# Designing a minibinder for a Pseudomonas immunity protein

The target is an immunity protein from Pseudomonas, or possibly one domain of it.

Target sequence: MNIIEQIVKNEPLEEIVTVFALLKPLPHLDMMIRRHNPELVQHGELERTYTKLFEAGILAIGQKGLCIKGPNWKAPKFFLEKRYT

Starting binder: MSKNYKKKLKNAKDEDEIKDVYMDFLEDQAERFIKSGEDVEEIAQKFPKERKKYFSDYYDKYDFLQ

Modelled complex:
Amino acid sequence: MNIIEQIVKNEPLEEIVTVFALLKPLPHLDMMIRRHNPELVQHGELERTYTKLFEAGILAIGQKGLCIKGPNWKAPKFFLEKRYT
Amino acid sequence: MSKNYKKKLKNAKDEDEIKDVYMDFLEDQAERFIKSGEDVEEIAQKFPKERKKYFSDYYDKYDFLQ
Repeated sequence: MNIIEQIVKNEPLEEIVTVFALLKPLPHLDMMIRRHNPELVQHGELERTYTKLFEAGILAIGQKGLCIKGPNWKAPKFFLEKRYT
Repeated sequence: MSKNYKKKLKNAKDEDEIKDVYMDFLEDQAERFIKSGEDVEEIAQKFPKERKKYFSDYYDKYDFLQ
């Protein structure tokens, strides 16, 4: 099981999006999540999570479909703990 | 490692196989971020160049690359 599969299967969607929305536009992050854990996003959860994170100031709109860090951005627990390094 | 994508794309028989190669590419870049300790902004700057290198010939063929 590769590291990305482990993250997608084991971590909360909000934490996954907090990190990977900085690297991948929403449609591509959706593809990556659906590859390993489609139940996490099958009812529009991804779009709602982006909206929640924008409203909380965690993410902000960047260029070409990417997000940038918002003023309240904070590295999620799995990233800070280096759980997958 | 990078020549693996070029060979995989050459051998891909249909859209589903191209998409699988692209998803491997997406996951490899995300894994490099998680493991490398590089700033996410530096990786985000490099990713479009690497994506263009391997996938630009397919942009007009497949909607998922848009």

All structures and outcomes here are computed rather than measured, with each effect judged by comparing predicted interfaces.

## Around target H28 and I3

Binder loop residue F64 rests against target M31, and its backbone hydrogen-bonds to target H28. What does F64→S do?

Result: The variant underperforms in silico, so the starting binder remains the current lead. S64 keeps no lasting contact, and binder Y22 loses its hydrogen bond to target H28. Serine is probably too small and polar to replace the ring against methionine.

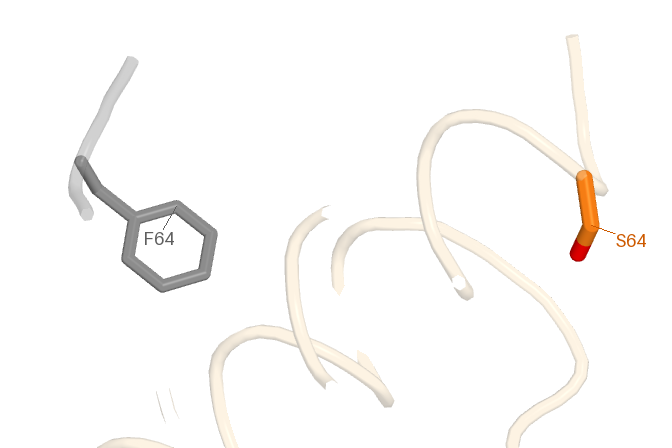
F64→S with the old binder laid onto the new pose, the old side chain gray and the new orange; target residues, blue in close-ups, are too distant to appear. Dashes in these pictures mark polar contacts in a single prediction; the text follows the consensus of the predictions, so the two can differ.

Binder K35, on helix 2, lies against target I3, while R51, on helix 3, grazes target H28. How do K35→Q and R51→K fare together?

Result: The calculation shows no preference, and neither edit is kept. Both new residues retain the old contacts, suggesting that position 35 needs no charge to meet I3.

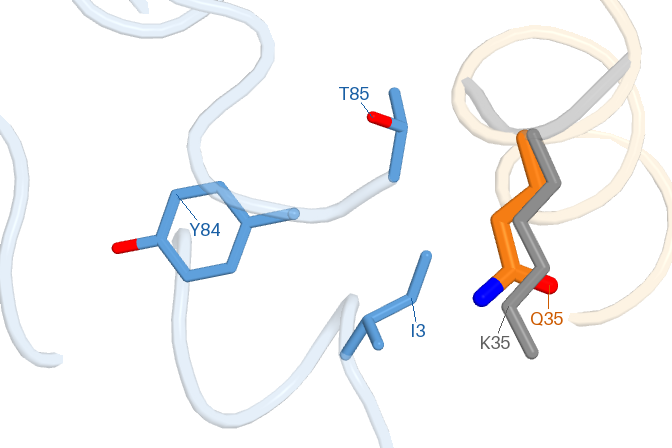
K35→Q beside target I3, Y84 and T85.

What if binder R51, only just within reach of target H28, becomes aromatic through R51→Y?

Result: The variant ties with the current lead and is set aside. Y51 finds no stable partner, so the arginine's faint contact apparently contributes little.

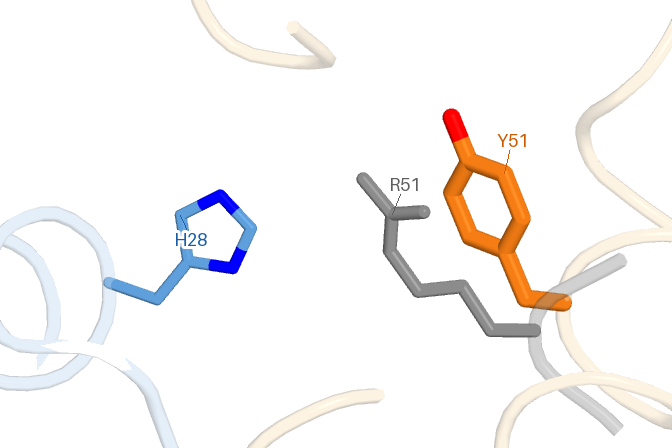
R51→Y with target H28.

How does K35→F fare, placing a ring where the binder's lysine meets target I3?

Result: The calculation disfavors it. F35 leaves I3 and merely brushes target T85, while binder I34 loses target Y84. A flexible polar chain, whether lysine or glutamine, seems to fit better here.

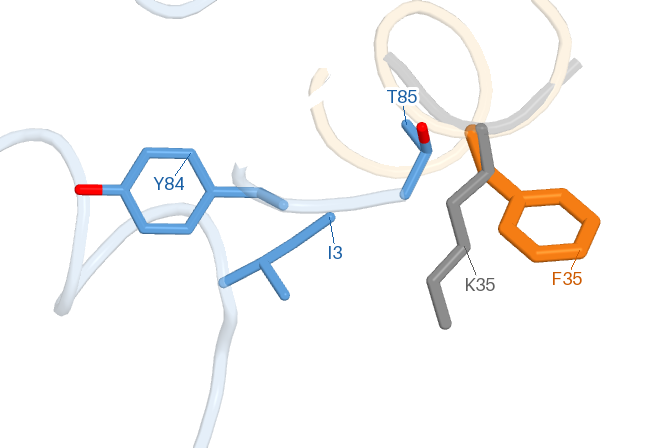
K35→F near target I3, Y84 and T85.

## Along helix 2, around target R35 and I4

Binder E27 forms a salt bridge with target R35, hydrogen-bonds to target N2 and H36, and contacts target I4, M32 and H36. What follows from shortening it with E27→D?

Result: The variant is strongly favored by the calculation and becomes the current lead. D27 keeps all those partners except M32. Binder Y22 gains contact with target M31, binder L26 reaches target H28, and binder M23 gains a backbone hydrogen bond to target R35. The shorter acid may let the helix settle more snugly while preserving its polar network.

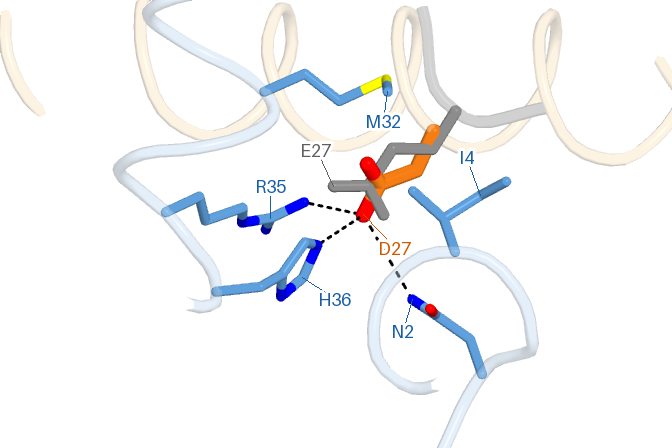
E27→D among target N2, I4, M32, R35 and H36.

Binder A30 nestles against target I4, F20 and M32, and binder F33 against target V19, L23 and F79. What happens when A30→S and F33→Y add hydroxyls?

Result: The prediction is essentially unchanged, and neither edit carries forward. S30 trades M32 for a hydrogen bond to target K24, while Y33 keeps the ring's partners. This nonpolar surface appears to tolerate the pair without rewarding it.

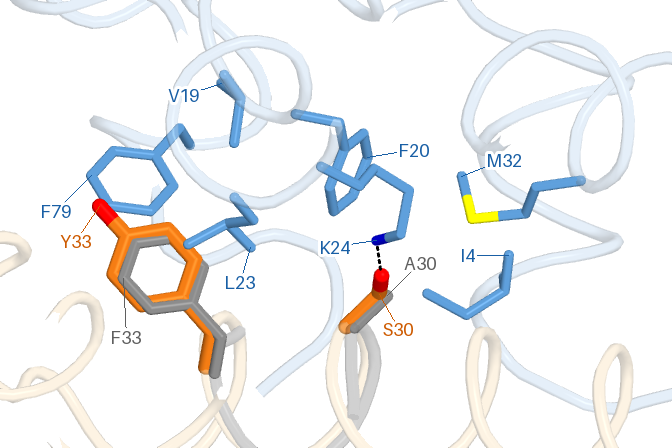
A30→S and F33→Y with target I4, V19, F20, L23, K24, M32 and F79.

Binder D27 links target N2, R35 and H36, and binder E31 leans on target I3 and I4. What comes of the hydrophobic edits D27→W and E31→M?

Result: This variant underperforms by a wide margin in silico. It cannot be placed reliably on the target, so its contacts are unknown. Bulky tryptophan plausibly disrupts the aspartate's network, although the two effects cannot be separated.

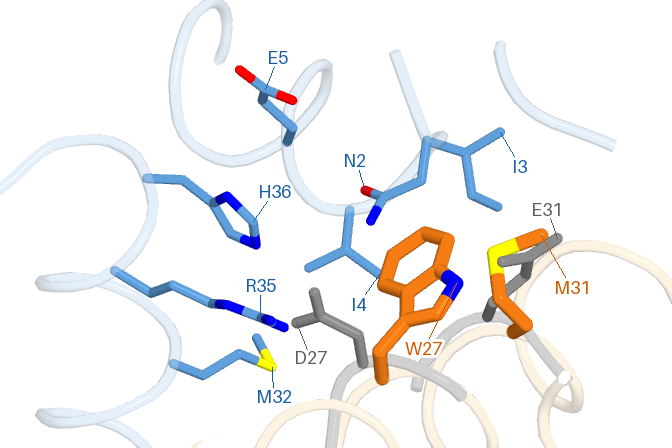
D27→W and E31→M laid onto the earlier design's pose, with target N2, I3, I4, E5, M32, R35 and H36.

Binder D24 also forms a salt bridge with target R35, while binder loop residue L65 skims target H28. How does the calculation respond to D24→Y with L65→T?

Result: It strongly disfavors the pair, and the binder shifts position. Y24 has no consistent partner, T65 meets target K64 and G65, and binder K19 and Y22 let go of target M31 and H28, respectively. The lost salt bridge may be responsible, but the loop edit could contribute too.

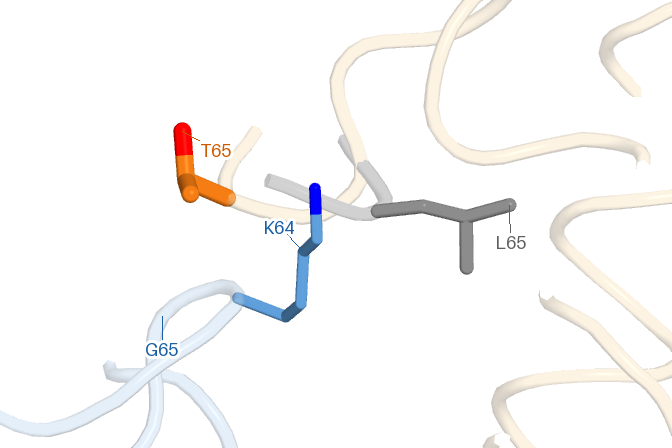
L65→T near target K64 and G65, with the old binder laid onto the new pose.

Binder E31 lies across target I3 and I4. What does trimming it with E31→A do?

Result: The variant draws level with the current lead and is not kept. Alanine still touches both isoleucines, suggesting that the acid group is dispensable.

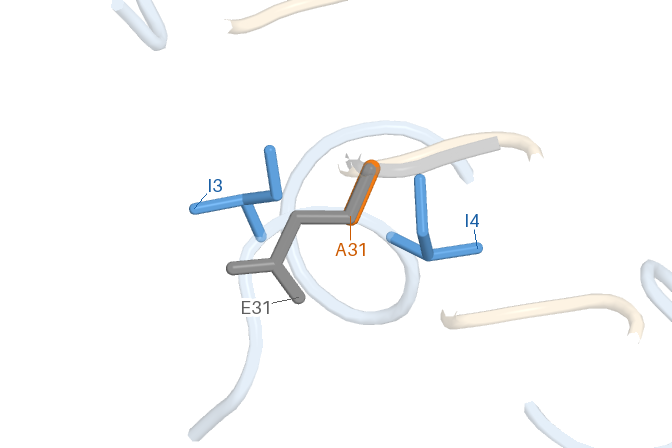
E31→A beside target I3 and I4.

## The surface around target H28 and K24, and its neighbors

Binder Y22 hydrogen-bonds to target H28 and contacts both it and target M31; binder M23 touches target M31 and R35. What is the effect of Y22→F with M23→L?

Result: The variant outperforms in silico and becomes the current lead, carrying both edits alongside D27. F22 gives up the hydrogen bond but retains both neighbors, and binder L23 preserves methionine's contacts, including the backbone bond to R35. Binder V40 now meets target L23, and binder R51 settles against target H28. A better nonpolar fit is plausible, but neither edit can take sole credit.

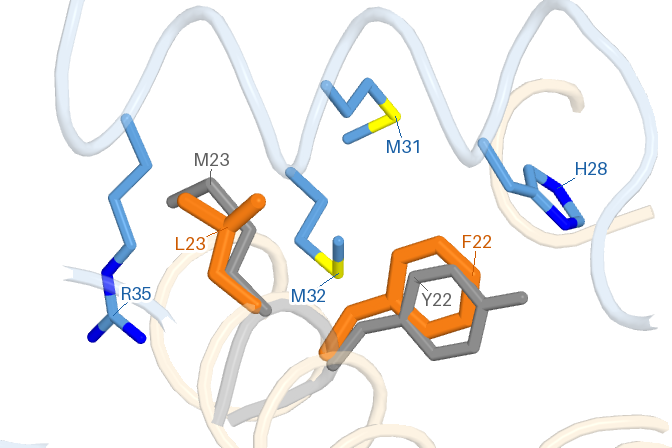
Y22→F and M23→L with target H28, M31, M32 and R35.

Binder L26 sits against target K24 and H28, with a backbone hydrogen bond to K24. How does L26→S fare?

Result: The edit is disfavored by the calculation. Serine keeps the backbone bond and adds a hydrogen bond to K24, but loses leucine's packing, while binder A30 parts from target M32. The polar gain apparently cannot repay the lost nonpolar surface.

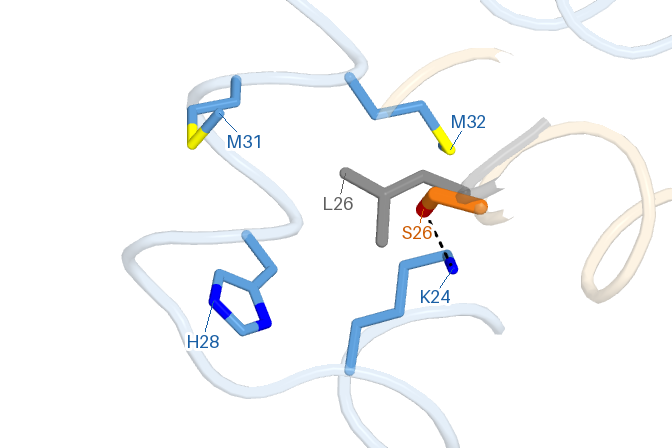
L26→S with target K24, H28, M31 and M32.

Binder F33 covers target V19, L23 and F79. What does F33→Y do alone?

Result: The calculation is indifferent, so phenylalanine stays. Tyrosine covers the same residues, which suggests that the shared ring does the work.

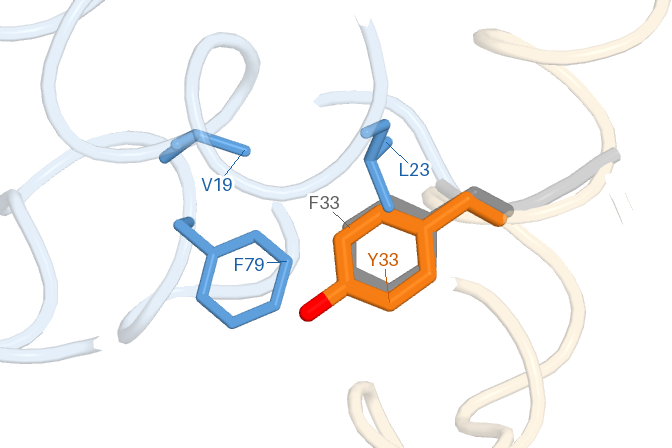
F33→Y against target V19, L23 and F79.

Binder F47, on helix 3, touches target L23, and binder L26 touches target K24 and H28. What if F47→Y accompanies L26→S?

Result: The combination underperforms in silico. S26 again exchanges packing for a hydrogen bond, and Y47 only grazes target L23, K24 and H28. Since L26→S is disfavored alone, it may explain the outcome; tyrosine does not rescue it.

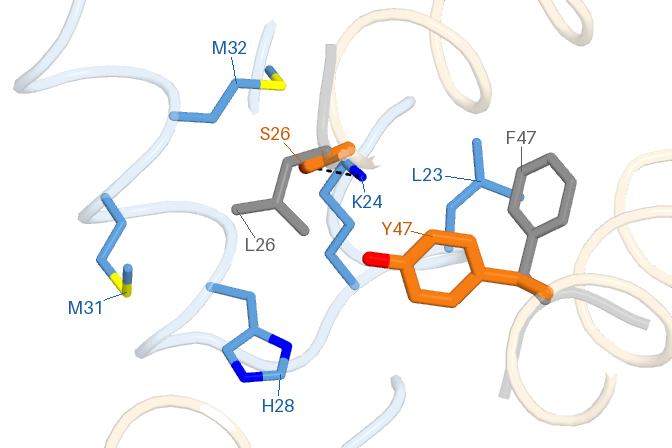
L26→S and F47→Y with target L23, K24, H28, M31 and M32.

Binder E31 still rests on target I3 and I4. How does E31→A behave now that the binder carries F22 and L23?

Result: Again the calculation finds little difference, and E31 is retained. Alanine reaches both isoleucines, so the atoms nearest the backbone probably suffice.

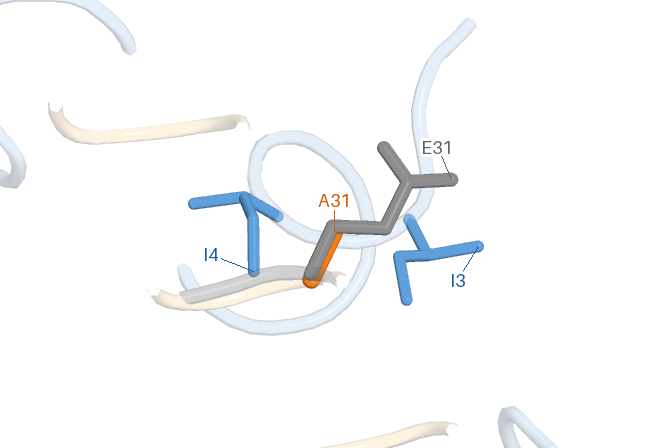
E31→A with target I3 and I4.

What happens when L26→A puts a small nonpolar group where the binder's leucine meets target K24 and H28?

Result: Alanine is disfavored by the calculation. Only its backbone bond to K24 survives, and binder D27 and A30 lose packing against target H36 and M32, respectively. Taken with serine, this suggests that leucine's bulk matters.

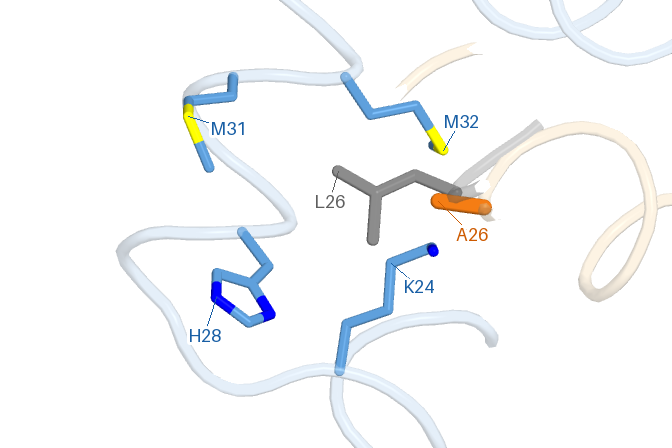
L26→A near target K24, H28, M31 and M32.

Binder Q29, on helix 2, makes glancing contact with target K24. What does a negative charge from Q29→E bring?

Result: The variant underperforms in silico and is dropped. E29 forms a salt bridge with K24, but binder I34, V40 and R51 lose packing against target I7, L23 and H28, respectively, with R51 hydrogen-bonding to H28 instead. The new charge pair may come at the expense of the wider fit.

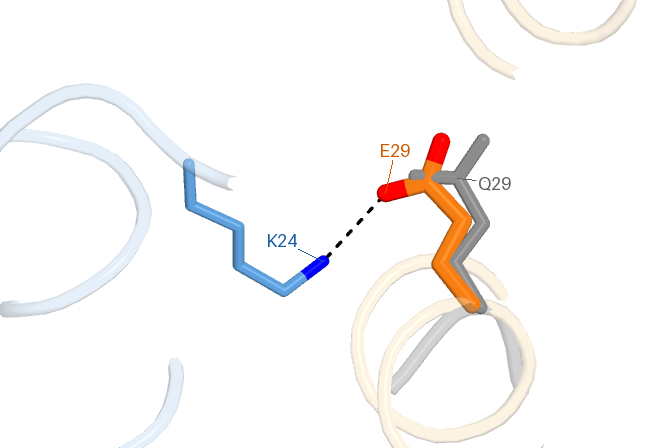
Q29→E beside target K24.

## The whole interface

The best design overall combines Y22→F, M23→L and E27→D. It far outperforms the starting binder in silico, and its interface is predicted with confidence.

Final binder: MSKNYKKKLKNAKDEDEIKDVFLDFLDDQAERFIKSGEDVEEIAQKFPKERKKYFSDYYDKYDFLQ

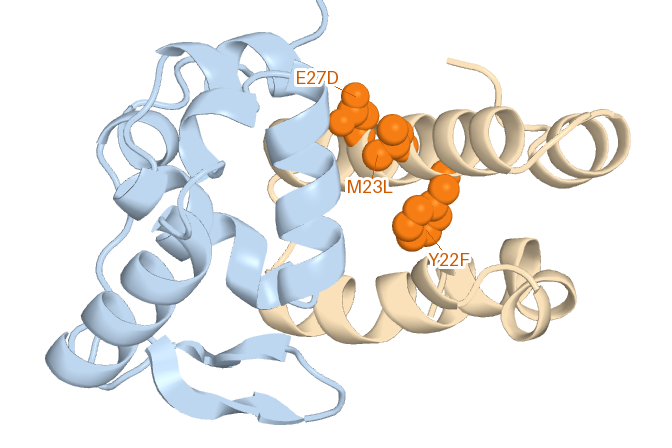
The final complex, with the target pale blue, the binder pale orange and side chains that differ from the start as orange spheres.

The predictions favor a binder whose helix 2 carries a short acid at position 27, facing target N2, R35 and H36. Around it they favor substantial nonpolar side chains: leucine at 26 against target K24 and H28, the F22 and L23 pair against target M31, and F64 in the loop. Binder D24 is worth keeping opposite target R35, though that evidence comes from a paired edit.

Either phenylalanine or tyrosine serves at binder position 33, which joins the untested I34 in covering the hydrophobic patch around target F79. Binder position 31 accepts alanine, 35 accepts glutamine, and 51 accepts lysine or tyrosine.

The predictions disfavor shrinking binder L26 or F64, placing phenylalanine at 35, and adding glutamate at 29. They strongly disfavor both paired variants that replace an acid facing target R35 with an aromatic residue. Against this target, a new hydrogen bond or salt bridge is not expected to improve binding if it costs the surrounding packing.